# Editing a minibinder against the copper chaperone CopZ

An arginine projects from a strand of CopZ, a copper chaperone from Clostridiaceae, and in the starting model it lies among acidic, basic and aromatic side chains of a 94-residue helical minibinder. The site also takes in a target helix and the loop at the target's C-terminal end.

Target sequence: MKRVLEIEGMHCMGCVRRATEALEGLDGINTARVDLNEKSAVVDMETEVSEDLLRAALKNVALELVAVKEKKSIFG

Starting binder: SSREEAKRLLDEMARIAARLAELAKRLSPEEADRRADEAIREMARRFRGLKFMPSEEEQELFIEDVSEHFWAAVRKKLPPDPEMLQKFYDFLDQ

Every structure and effect described here is computed, and no binding was measured. Each trial edits the best design so far, called the incumbent, and is compared with it.

## Trial 1: F88Y

F88Y, on binder helix 4, is disfavored by the calculation. Tyrosine still lies against I74 and F75 of the target loop, as phenylalanine did, but its hydroxyl may suit these nonpolar neighbors poorly. Although binder E68 gains a salt bridge to target K71, binder R41 loses its bridge to target D35, and binder D65 its hydrogen bond to target S73. The starting design remains the incumbent.

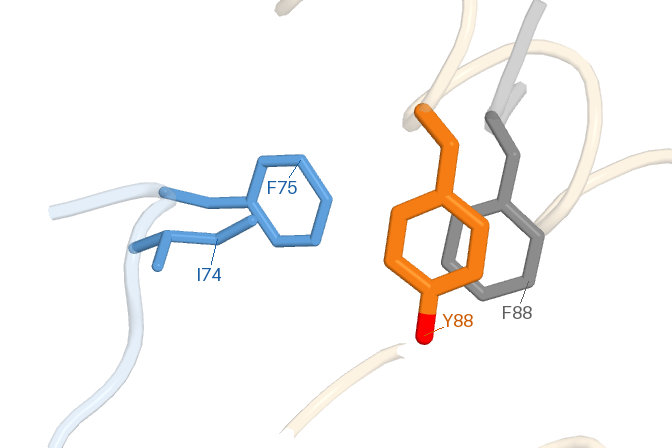
F88Y beside target I74 and F75, with the old side chain in gray, the new one in orange and target residues in blue. Each close-up shows one of several predicted models, with close polar atoms joined by dashes; the text counts only contacts that most of the models share.

## Trial 2: W71D

W71D, on binder helix 3, is expected to reduce affinity sharply. The tryptophan rests against target R33, the strand arginine, and with aspartate the model finds no reliable binding arrangement. An opposite charge might seem a natural partner for arginine, but it apparently cannot replace a broad aromatic surface. W71 stays.

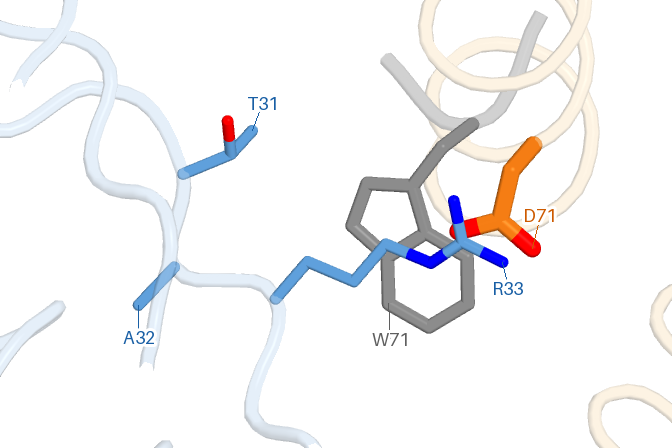
W71D with target T31, A32 and R33.

## Trial 3: W71E

W71E is also computed to be highly unfavorable and is discarded. Glutamate reaches farther than aspartate, yet the binder's placement is again uncertain. This suggests that the trouble beside target R33 is the missing ring, which a longer acid does not remedy.

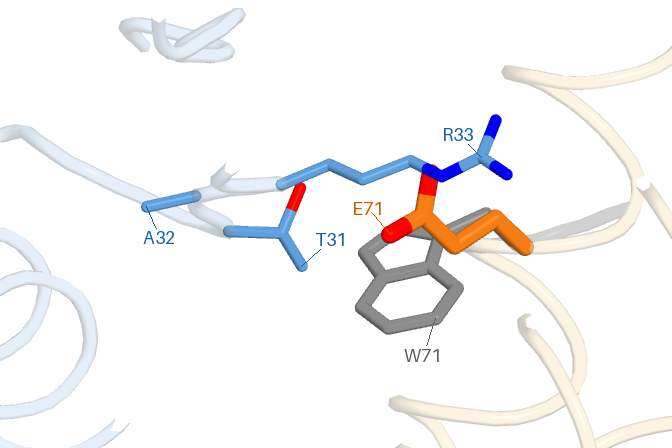
W71E, laid onto the earlier design's pose, with target T31, A32 and R33.

## Trial 4: F88Q

The calculation strongly disfavors F88Q. Polar, flexible glutamine replaces the ring that covers target I74 and F75, and no trustworthy complex emerges. Together with the milder setback for tyrosine, this points to a need for an aromatic, preferably nonpolar, side chain. F88 is retained.

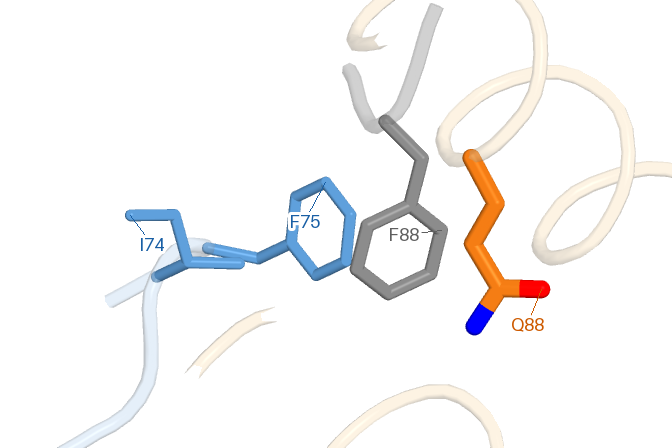
F88Q with target I74 and F75.

## Trial 5: E64I and D65E

E64I and D65E, neighbors on binder helix 3, are together expected to reduce affinity greatly. In the incumbent, E64 forms a salt bridge with target K71, while D65 nestles against target S73 and I74, hydrogen bonding to the serine and to the isoleucine's backbone. One edit removes a charge and the other lengthens a side chain, leaving the binding mode unresolved. Neither can be blamed individually, and both are dropped.

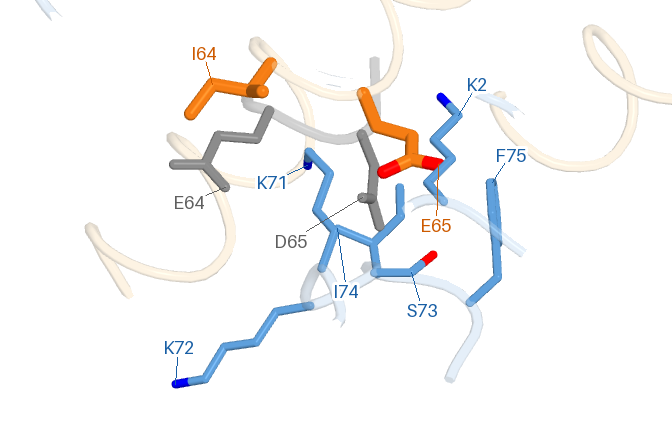
E64I and D65E with target K2, K71, K72, S73, I74 and F75.

## Trial 6: D65Q

On its own, D65Q is strongly disfavored by the calculation, which cannot settle on a complex. Glutamine can form hydrogen bonds, but it is longer than aspartate and uncharged. The contacts with target S73 and the I74 backbone probably depend on a short carboxylate, so the incumbent stands.

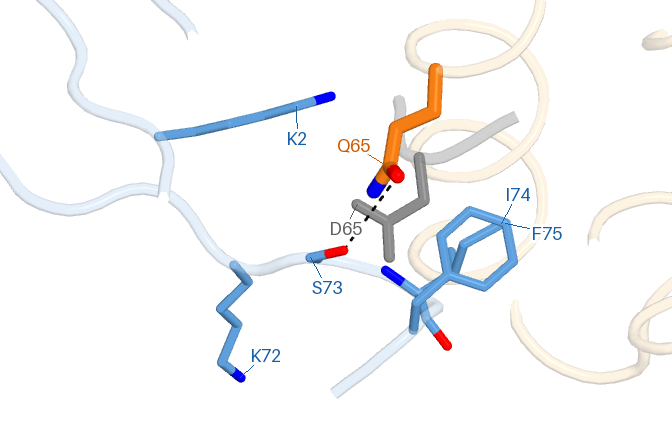
D65Q with target K2, K72, S73, I74 and F75.

## Trial 7: D65P

D65P is computed to be very unfavorable, again without a dependable docking arrangement. Proline's side chain cannot hydrogen bond to the target loop, and it may also distort binder helix 3. The aspartate is kept.

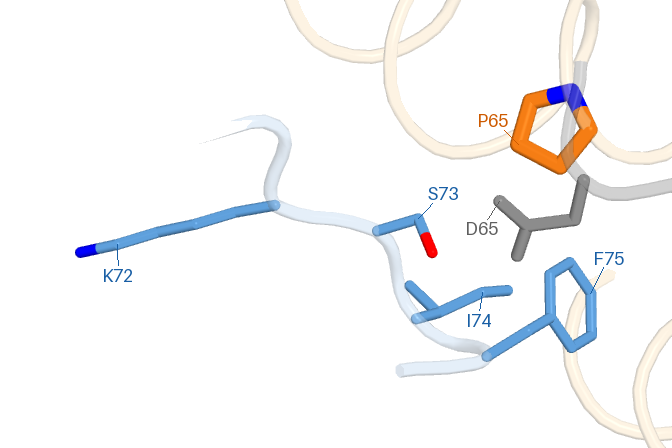
D65P with target K72, S73, I74 and F75.

## Trial 8: E68V

E68V, on binder helix 3, is expected to enhance affinity. Glutamate formed a salt bridge with target R33 and touched target V42, whereas valine gives up the bridge and sits against target K2 and V42. Nearby, binder W71 gains a hydrogen bond to the backbone of target A32, and binder A72 meets target T31.

Nonpolar contact seems to be worth more here than the ion pair, perhaps because binder D37 already offers R33 a counter-charge. This variant becomes the incumbent.

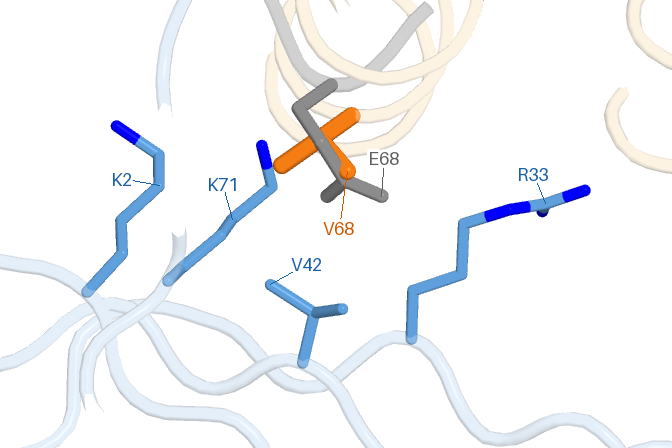
E68V with target K2, R33, V42 and K71.

## Trial 9: A72Y and K76Q

The calculation strongly disfavors A72Y with K76Q, both on binder helix 3. Tyrosine touches target T31, as alanine did, but glutamine keeps neither the lysine's hydrogen bond to target N30 nor its contact with T31. Binder E30 also loses a salt bridge to target R17. Crowding by the ring or loss of the lysine could be responsible, and neither edit is carried forward.

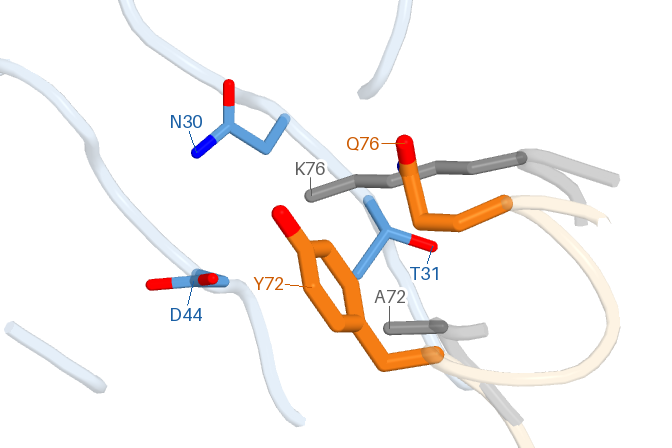
A72Y and K76Q with target N30, T31 and D44.

## Trial 10: R75H

R75H, on binder helix 3, is computed to be unfavorable. Arginine's salt bridge to E24 on the target helix gives way to a hydrogen bond, with the histidine lying against E24 and target T31. Binder W71 loses its hydrogen bond to target A32, while binder A72 and M84 lose touch with target T31 and F75, respectively. The new contacts apparently fall short of replacing the old, and the E68V design remains the incumbent.

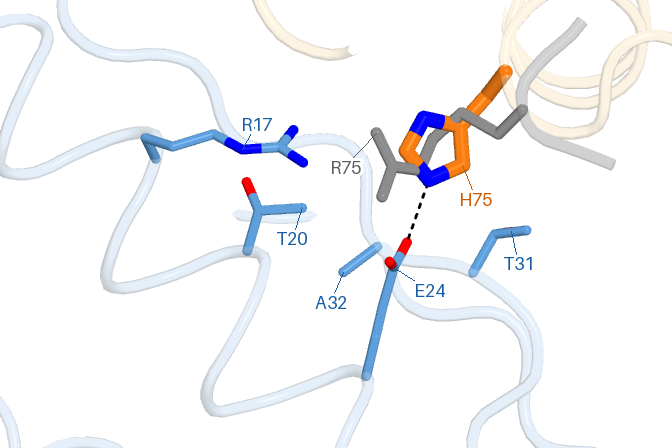
R75H with target R17, T20, E24, T31 and A32.

## Trial 11: D37T

D37T, on binder helix 2, is expected to reduce affinity. Aspartate forms a salt bridge with target R33, while threonine makes no lasting contact with the target. The bridge from binder R41 to target D35 disappears too. D37 plausibly organizes this cluster of charges, and it stays.

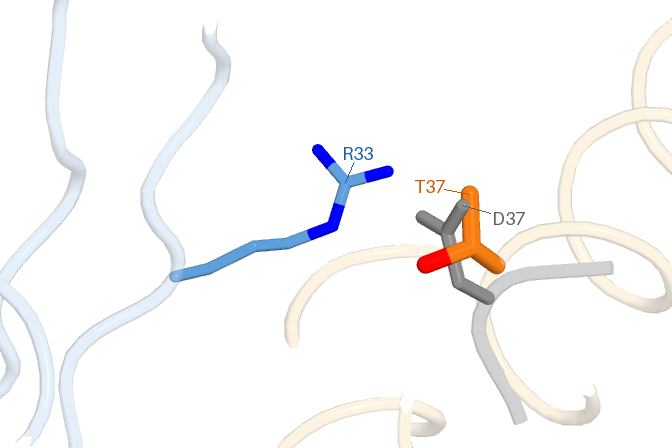
D37T with target R33.

## Trial 12: I40S

I40S, also on binder helix 2, is heavily disfavored by the calculation and is rejected. Isoleucine only grazes target R33, so direct contacts do not explain why serine leaves the complex so uncertain. One possibility is that the isoleucine supports the binder's own fold.

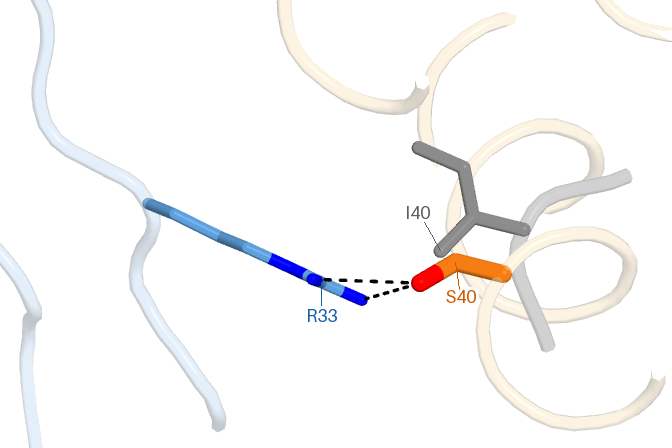
I40S with target R33.

## Trial 13: W71Y

W71Y is computed to be highly unfavorable. In the incumbent, tryptophan both leans on target R33 and hydrogen bonds to the backbone of target A32, and tyrosine yields no convincing complex. Aromatic character alone therefore seems insufficient, and the size and shape of the indole probably matter. W71 is kept.

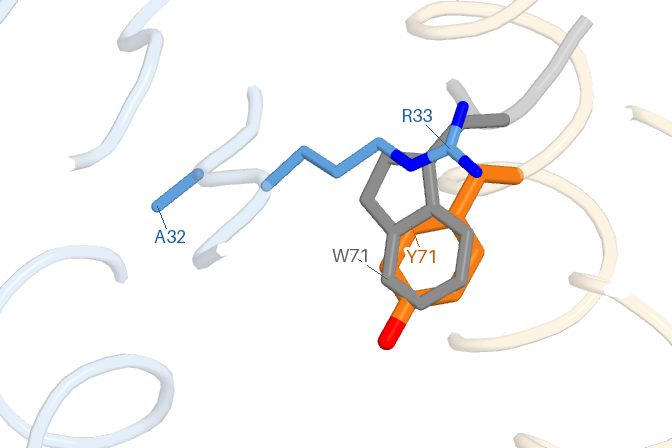
W71Y with target A32 and R33.

## Trial 14: R75Q

A large drop in affinity is expected from R75Q. Glutamine loses the salt bridge to target E24 and merely brushes target R17. The salt bridge from binder E30 to R17 and the hydrogen bond from binder K76 to target N30 also vanish. Histidine, which still engaged E24, cost less, suggesting that this position needs to hold on to that acid. The incumbent is unchanged.

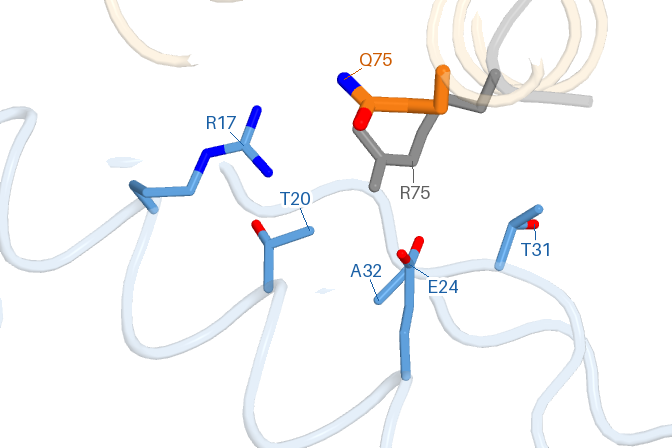
R75Q with target R17, T20, E24, T31 and A32.

## Trial 15: V66A and R75H

V66A combined with R75H, both on binder helix 3, is favored by the calculation. Histidine again hydrogen bonds to target E24 and lies against E24 and T31, while neither valine nor alanine at binder position 66 holds a contact with the target. Binder L61 now reaches target I74, and binder W71 trades its hydrogen bond to target A32 for close packing, as it did in trial 10.

Because R75H alone was disfavored on the same incumbent, V66A makes the difference when histidine is present. It presumably acts indirectly, perhaps by letting the binder's helices settle differently, though it is never tried alone. Both edits enter the new incumbent.

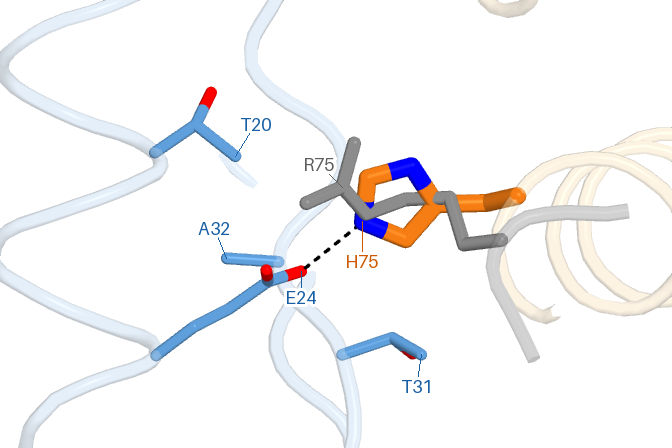
R75H with target T20, E24, T31 and A32.

## Trial 16: V68F

V68F is expected to enhance affinity greatly. Valine reached target K2 and V42, and phenylalanine keeps these while spreading across target T31, R33 and D44. Binder D65 switches its salt bridge from target K71 to K2, and binder W71 gains contact with T31, although binder H75 and L61 lose T31 and I74, respectively.

The progression from glutamate through valine to phenylalanine suggests that this strand surface rewards broad nonpolar coverage, even over the stems of charged side chains. The edit is kept.

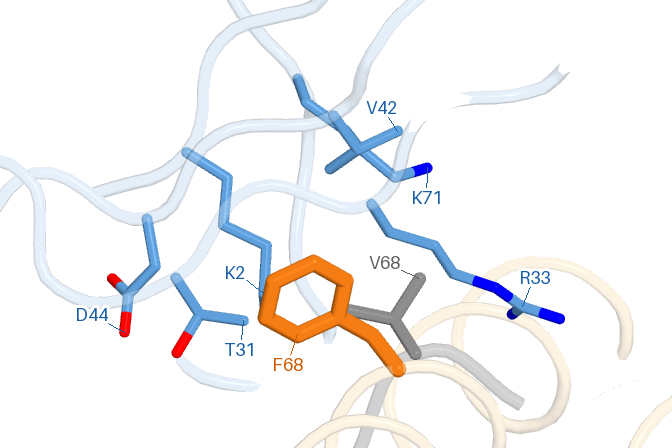
V68F with target K2, T31, R33, V42, D44 and K71.

## The final design

The best design carries V66A, E68F and R75H relative to the start. The calculation strongly favors it over the starting binder and predicts its interface with confidence.

Final binder: SSREEAKRLLDEMARIAARLAELAKRLSPEEADRRADEAIREMARRFRGLKFMPSEEEQELFIEDASFHFWAAVHKKLPPDPEMLQKFYDFLDQ

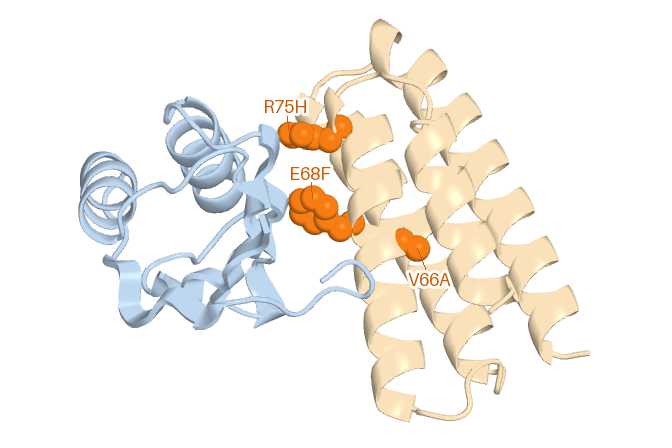
The final complex, with the target in pale blue, the binder in pale orange and the side chains that differ from the start as orange spheres.

## What this target wants from a binder

The predictions favor large aromatic side chains over the target's strands: phenylalanine at binder position 68, covering K2, T31, R33, V42 and D44, and tryptophan at 71, against T31, A32 and R33. At the target's C-terminal loop, they favor nonpolar phenylalanine at binder position 88, beside I74 and F75, and a short acid at 65 to hydrogen bond with S73 and the I74 backbone.

Around these, the models prefer binder D37 paired with target R33, and a partner for target E24 at binder position 75, either arginine or, when accompanied by A66, histidine.

The calculations argue against acids or tyrosine at binder position 71, polar groups at 88, glutamine or proline at 65, glutamine at 75, threonine at 37 and serine at 40. The pairs E64I with D65E and A72Y with K76Q are also disfavored, though their individual effects are unknown. Although the site is rich in charges, the largest predicted gain comes from covering its strands with an aromatic ring.